Designing a minibinder against a bacterial Zn-ribbon OB-fold protein

A leucine on one of the target's strands marks this site, lying where two helices of the starting minibinder meet it. The target is a bacterial Zn-ribbon domain-containing OB-fold protein. All structures and outcomes here are computed predictions, untested by experiment.

Target sequence: MSKDYNTLRHVVRLPHSYAAGPVWTRFYEGLKEEKIYGARCDKCSRIYVPARSFCPNCHENLDEWVEVSQEGEVVSWAYSSDREFFGMQVKPPFIIALIKLDNTDSNFLHFVGGVDFDKSAIEAGQRVRAVWNDEKKGHMMDIKYFEPIG

Starting binder sequence: QSAADALIEALEIAQFFSDEQLKEFMRMLKAAMNGEPPPKKPFGFSDEQWAAISRVLEALRKQ

In silico complex, binder last:
């Protein structure tokens, strides 16, 4: 019931989330285009990914979008599948990891996948690249996972 | 909430975290997936951030 009563007010009074939140809107619209956007701070020149509205170093609002590399390296990781965690039968398609995308100044949390964990070990510094889902929804999972390069 | 859903939520809430918070969050994710008891709220997280983190960690522990 409540959503029906507020439909016109949302359209008229509250900007659409993509329109009102330009940093987040740009990042999620970028994902639909198979692009990863960060935001650059004019003061310190740091590039934060995902794109965000605030520089934690300078405490300034960010509104300069830059496309960043889809390649990077693994900084730290944990198994995201629980094949060994609770005895599940599914082969793990991914690891959850902090990834430093090339030429950026923040870490990016996402999955690493596309490997058979029985045959591969992940190490710090492991090079990775984005793999995209065919169907785009404007969500973080439009990137399916990052896969090891090699 | 399945483990996969919890980890997807982790991606969404992590976009607001500093690098220091991300490193701490990764440690907490690792601990939860290993079945370790819930940690106390670490220094440097707001109550709102901690509430979101706690929901994710609890979902990961309940597998």
């Amino acid at each position: 019931m409540s959503k029906d009563y507020n439909t016109l007010r949302h359209v008229v009074r509250l900007p659409h989330s993509y329109a009102a939140g330009p940093v987040w809107t740009r990042f999620y619209e970028g994902l639909k285009e198979e692009k990863i956007y960060g935001a650059r701070c004019d003061k310190c020149s740091r590039i934060y990914v995902p794109a965000r509205s605030f520089c934690p170093n300078c405490h300034e609002n960010l509104d300069e979008w830059v496309e960043v590399s889809q390649e990077g390296e693994v900084v730290s990781w944990a198994y995201s599948s629980d094949r060994e965690f609770f005895g599940m039968q599914v082969k793990p398609p991914f690891i959850i990891a902090l990834i430093k995308l090339d030429n950026t100044d923040s870490n990016f949390l996402h999955f690493v996948g596309g490997v058979d964990f029985d045959k591969s070990a992940i190490e710090a510094g492991q090079r990775v690249r984005a793999v995209w889902n065919d169907e785009k929804k404007g969500h973080m999972m439009d990137i399916k996972y990052f896969e090891p390069i090699g | 909430q399945s483990a996969a859903d919890a980890l997807i939520e982790a991606l969404e809430i992590a976009q607001f975290f500093s690098d220091e918070q991300l490193k701490e969050f990764m440690r907490m994710l690792k601990a939860a997936m290993n079945g370790e008891p819930p940690p106390k709220k670490p220094f440097g997280f707001s109550d709102e951030q901690w509430a979101a983190i706690s929901r994710v960690l609890e979902a990961l522990r309940k597998q």

That leucine is target L109, contacted by binder L11 and A14 from helix 1 and F25 from helix 2. Helix 1 also covers target I96, F111, M140 and M141, while helix 2 runs from target N107 across L98 to A78 and S80. Each round mutates the reference, meaning the best binder so far, and is judged against it. Mutations carry forward only when their design becomes the reference.

In round 1, predicted binding after L11I is tentatively improved. Like the leucine before it, the isoleucine sits against target I96, L109, H110, F111 and M140. The binder shifts, bringing its L29 onto target L109 and its F16 onto target P15. Since the mutated residue keeps its partners, a side chain that branches nearer the backbone may simply seat better in this hydrophobic patch. The L11I design becomes the reference.

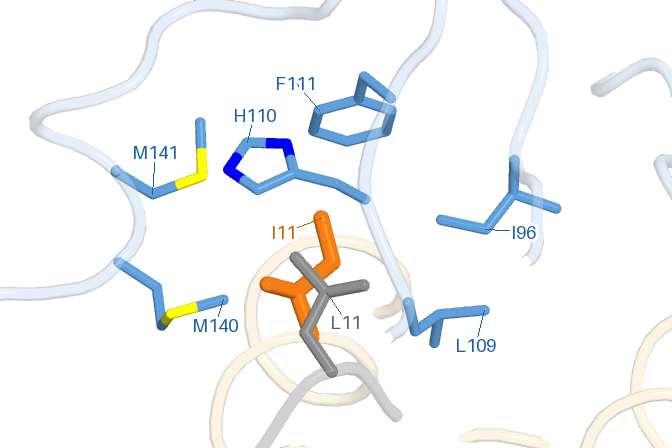
L11I, with the old side chain in gray, the new one in orange, and target residues including I96, L109, F111 and M140 in blue. In every panel, a dashed line is a polar contact in that particular model; the discussion ignores those that don't recur across predictions.

With K23E in place in round 2, the modelled binder appears to match the reference. The lysine on helix 2 has no stable partner, and the glutamate only grazes target L98. Although the pose moves, this position seems too peripheral for a charge reversal to matter.

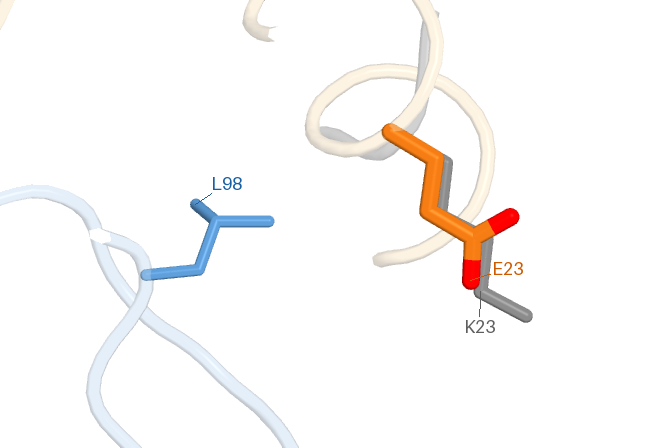
K23E beside target L98.

With I11H, F17Q and M33L in round 3, predicted binding falls sharply. Histidine contacts target P50 and L109 but gives up I96, H110, F111 and M140. The binder's loop loses the backbone hydrogen bond from position 17 to target R52, and its L33 only skims target A78, Y79 and S80, where methionine rested. A polar ring in the hydrophobic patch is a plausible cause, though any of the mutations could contribute.

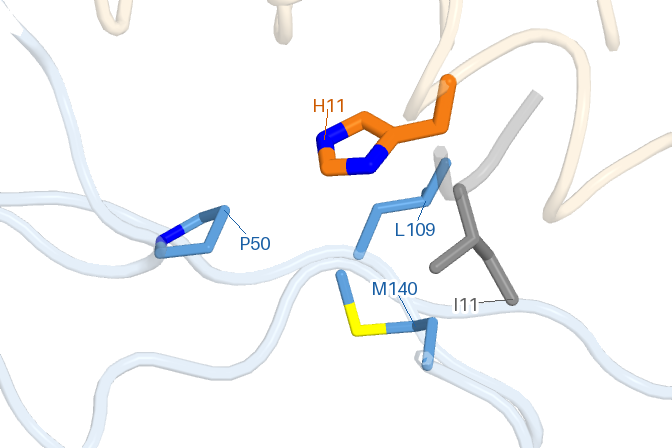
I11H near target P50, L109 and M140, with the old binder laid onto the new pose.

In round 4, binding after D5N, A10G and A14T is expected to be much reduced. Binder position 5 has no lasting contact either way. Glycine removes alanine's light touch on target L109, while threonine stays against that leucine. Both residues favor helices less than alanine does, so helix 1 may be destabilized.

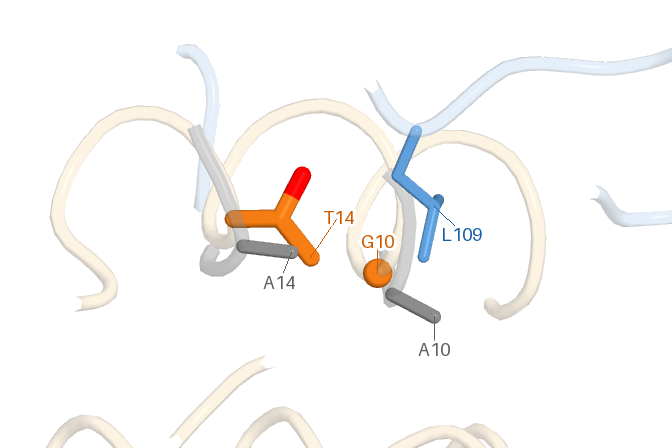
A14T and A10G beside target L109.

Round 5 introduces N34K, and the binder is predicted to perform about as well as the reference. The asparagine on helix 2 makes no regular contact, and the longer lysine just reaches target R83. A glancing approach between like charges probably offers little.

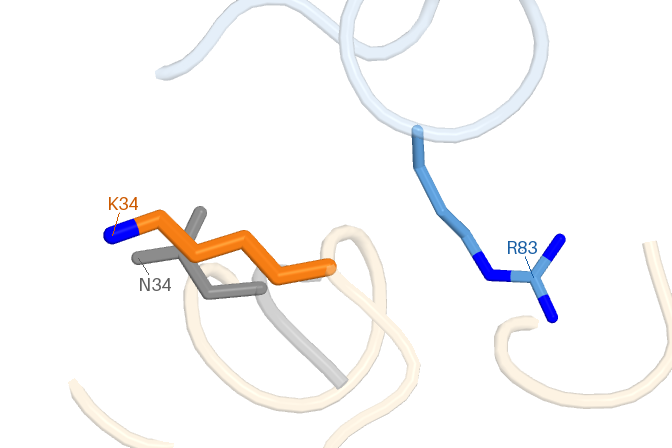
N34K beside target R83.

With I11Y, K30F and E48T in round 6, computed binding drops steeply. In the reference, binder I11 fills the central patch, K30 lies on target A78, and binder E48 on helix 3 is outside the interface. The mutant cannot be placed reliably, so its contacts are unknown. Tyrosine may be too bulky for the isoleucine's space, but that is conjecture.

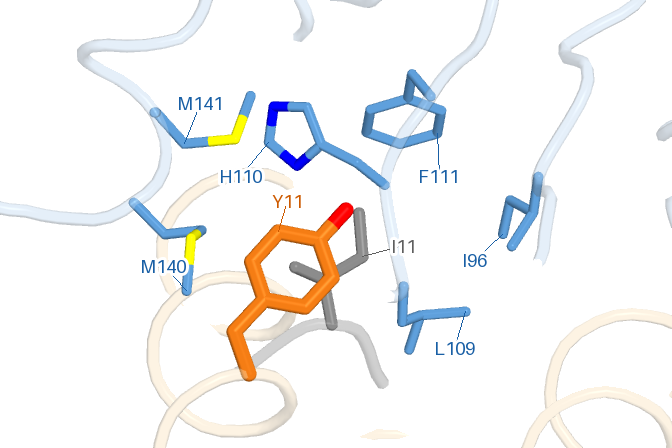
I11Y with target residues including I96, L109, F111 and M140.

In round 7, predicted binding after Q15M is tentatively unchanged. The glutamine at the end of helix 1 hydrogen-bonds to target Y28 and touches M140. Methionine trades that bond for nonpolar contact with target F27, Y28 and P50, keeping M140, while binder F17 loses its backbone bond to target R52. The gains and losses may cancel, and the reference stands.

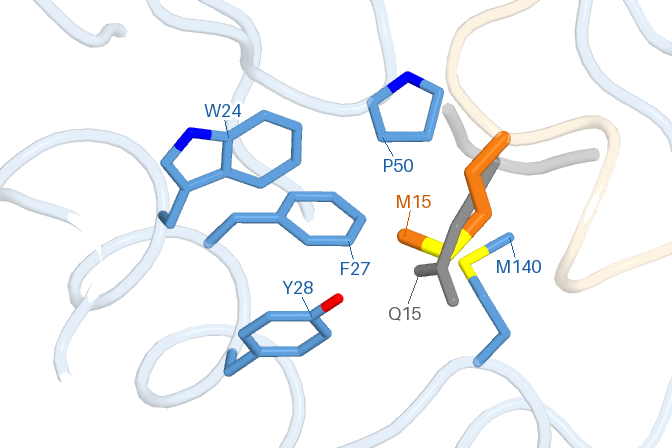
Q15M among target W24, F27, Y28, P50 and M140.

Carrying K30E, S46A and E48A in round 8, the modelled binder appears to underperform the reference. Glutamate rests on target A78 as lysine did, and binder positions 46 and 48 form no persistent contacts before or after. The pose shifts, but the contacts do not explain the loss.

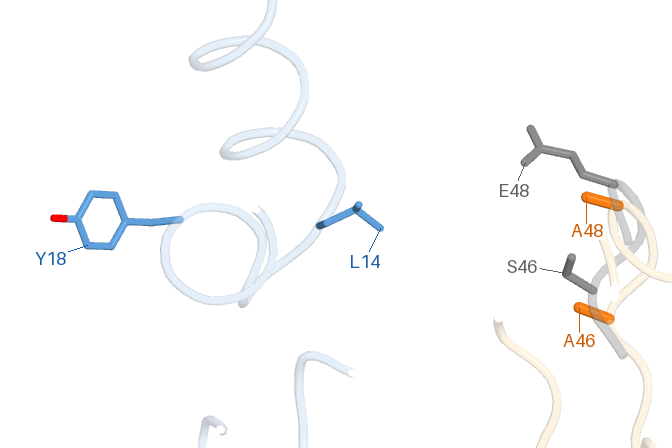
E48A and S46A, shown with target L14 and Y18.

With D5N, A10Q and I11L in round 9, predicted binding falls a long way. The restored leucine misses target I96, glutamine loses alanine's slight contact with target L109, and binder position 5 stays unengaged. Binder I8 and L29 also leave target F111 and L109, respectively. The direction agrees with round 1, but the other mutations may add to the cost of the reversion.

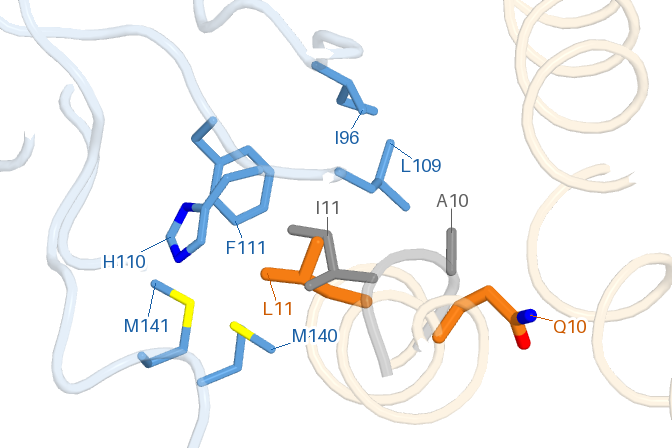
I11L and A10Q with target residues including I96, L109 and F111.

In round 10, computed binding after A4V looks unchanged. Alanine, early in helix 1, touches target M88, and valine extends that contact to F94. Binder F16 meanwhile leaves target P15. A little more hydrophobic surface at this edge seems to bring no net benefit.

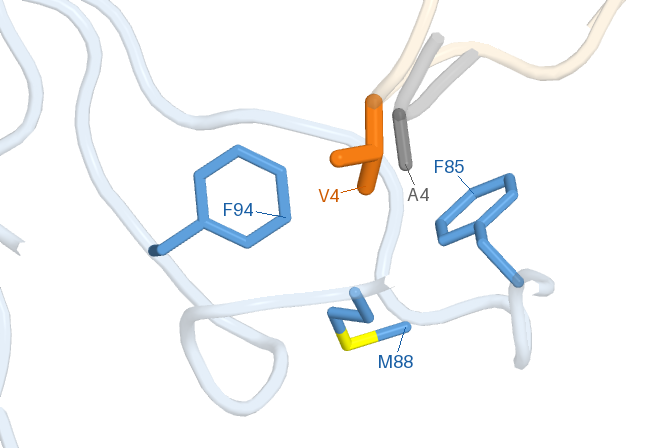
A4V near target F85, M88 and F94.

With F25Y in round 11, the binder is predicted to bind less well than the reference. Either ring lies against target L109, but with tyrosine the pose shifts, taking binder L29 off L109 and binder F16 off target P15. The only chemical addition is a hydroxyl, which is probably hard to accommodate in these nonpolar surroundings.

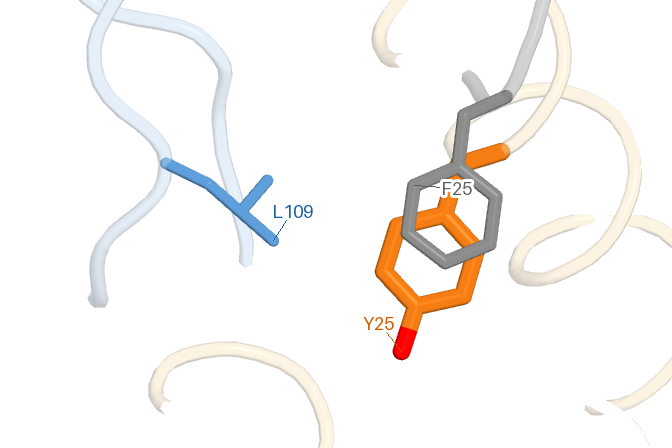
F25Y beside target L109.

Round 12 combines F16W, D19M and R55L, and modelled binding falls markedly. Tryptophan keeps the phenylalanine's contacts with target P15 and W24 and adds target L14 and H16. Methionine still touches target S106, but loses the aspartate's salt bridge to target R52 and hydrogen bond to the N107 backbone. Binder position 55 remains off the interface. Losing the polar anchor of helix 2 may outweigh the added packing, although D19M is not tested alone.

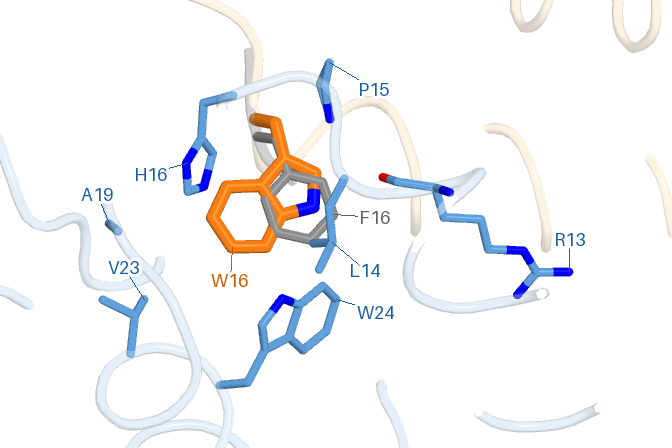
F16W with target residues including L14, P15, H16 and W24.

In round 13, predicted binding after A14G, F17T and D19E is greatly reduced. Glycine gives up alanine's contact with target L109, and the backbone bond from binder position 17 to target R52 disappears. Glutamate stays by target S106 but, despite its charge, reproduces neither the R52 salt bridge nor the N107 backbone bond. That suggests side-chain length matters there, though the loss cannot be assigned to one mutation.

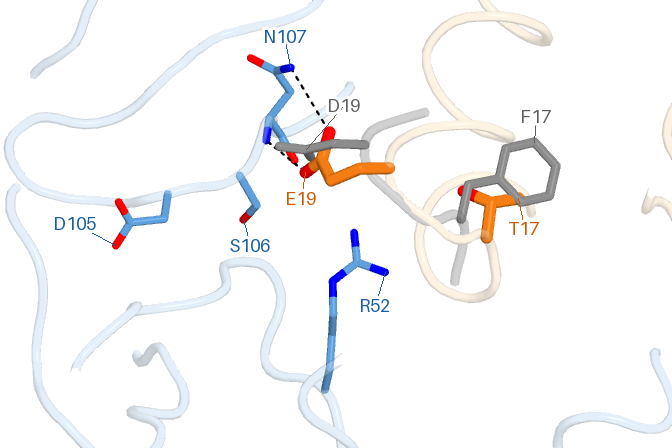
D19E and F17T near target R52, D105, S106 and N107.

With A10L in round 14, the modelled binder appears weaker than the reference. Alanine brushes target L109, whereas leucine finds no stable partner. In the shifted pose, binder E12 gains hydrogen bonds to target Y28 and the M140 backbone, but binder Q15 and F17 lose theirs to target Y28 and R52. The larger side chain may disturb how the helices sit together.

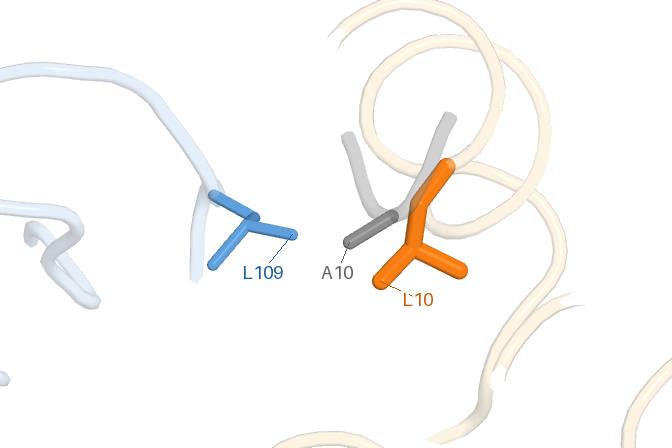
A10L beside target L109.

With I11N, K30S and R55Q in round 15, predicted binding drops heavily. Asparagine hydrogen-bonds to the backbone of target L109 and still touches L109 and M140, but abandons I96, H110 and F111. Serine hardly reaches target A78, where lysine lay, and binder position 55 again has no partner. The new bond probably cannot repay the lost hydrophobic contact.

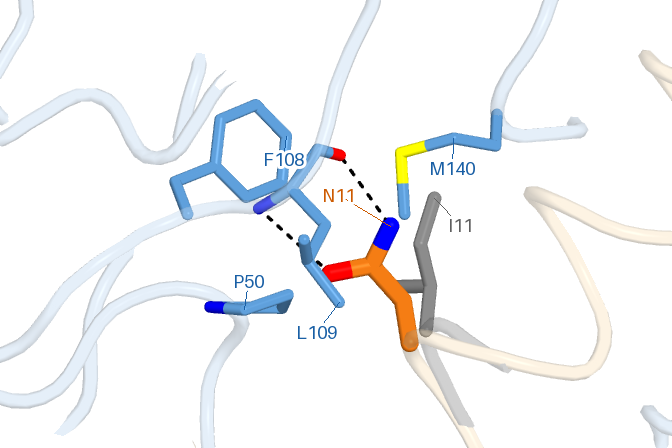
I11N near target P50, F108, L109 and M140, with the old binder laid onto the new pose.

In round 16, predicted binding after A4R, Q15M and N34K is tentatively improved. Arginine lies against target F94, replacing alanine's contact with M88. Methionine again exchanges the hydrogen bond to target Y28 for packing across F27, Y28, P50 and M140, and lysine finds no lasting partner. Binder D19 also gains packing against target N107. Q15M and N34K are each neutral alone and A4R is never isolated, so the gain may come from the arginine or from the combination. All three mutations enter the new reference.

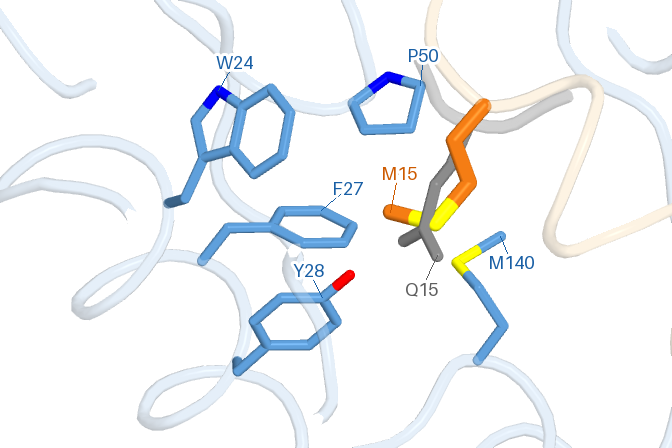
Q15M with target W24, F27, Y28, P50 and M140.

With F16G in round 17, the binder is predicted to match this reference. The loop phenylalanine rests on target W24, while glycine only grazes W24 and R52, and binder E12 gains a hydrogen bond to target Y28. Either the ring contributes little or the new bond compensates. The reference keeps F16.

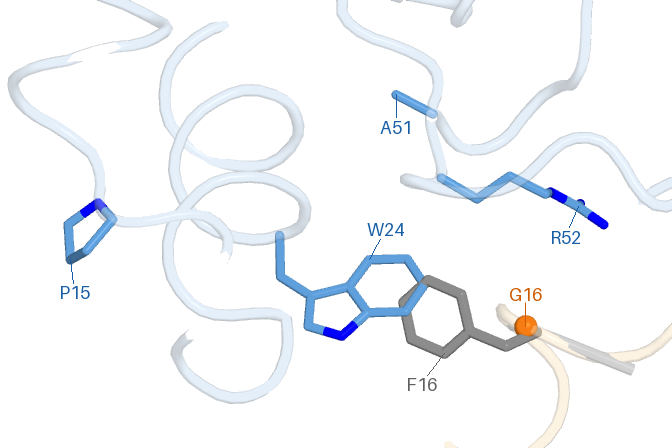
F16G near target P15, W24, A51 and R52.

The best design overall comes from round 16 and carries A4R, L11I, Q15M and N34K. It has a confidently modelled interface and is predicted to bind better than the start.

Final binder sequence: QSARDALIEAIEIAMFFSDEQLKEFMRMLKAAMKGEPPPKKPFGFSDEQWAAISRVLEALRKQ

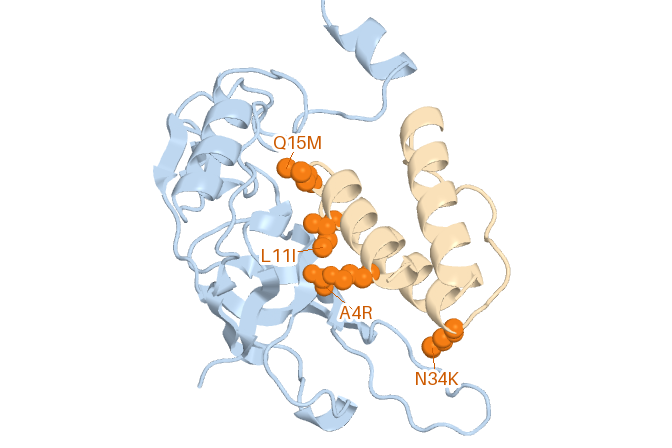
The final complex, with the target in pale blue, the binder in pale orange and side chains that differ from the start as orange spheres.

The predictions favor a closely fitted hydrophobic face over target I96, L109, F111 and M140. Isoleucine at binder position 11 is its center, preferred to leucine and flanked by binder L7 and I8. Binder A14, F25 and L29 surround target L109, with phenylalanine preferred to tyrosine at 25 and alanine to leucine at nearby position 10. Binder L22 and M26 extend the face over target L98, and binder K30 and M33 reach the target's A78 to S80 stretch, though none is varied alone.

At the edges, the models favor aspartate at binder position 19, hydrogen-bonded to the target N107 backbone, on evidence from combined mutations only. Binder M15 against target F27, Y28 and P50 and binder R4 against target F94 are favored as a set with K34. Binder positions 16, 23 and 34 tolerate the single changes tried. The predictions argue against a hydroxyl on the ring at 25 or bulk at 10 and, less directly, against polar or aromatic residues at 11, glycine within helix 1, and replacing the aspartate at 19.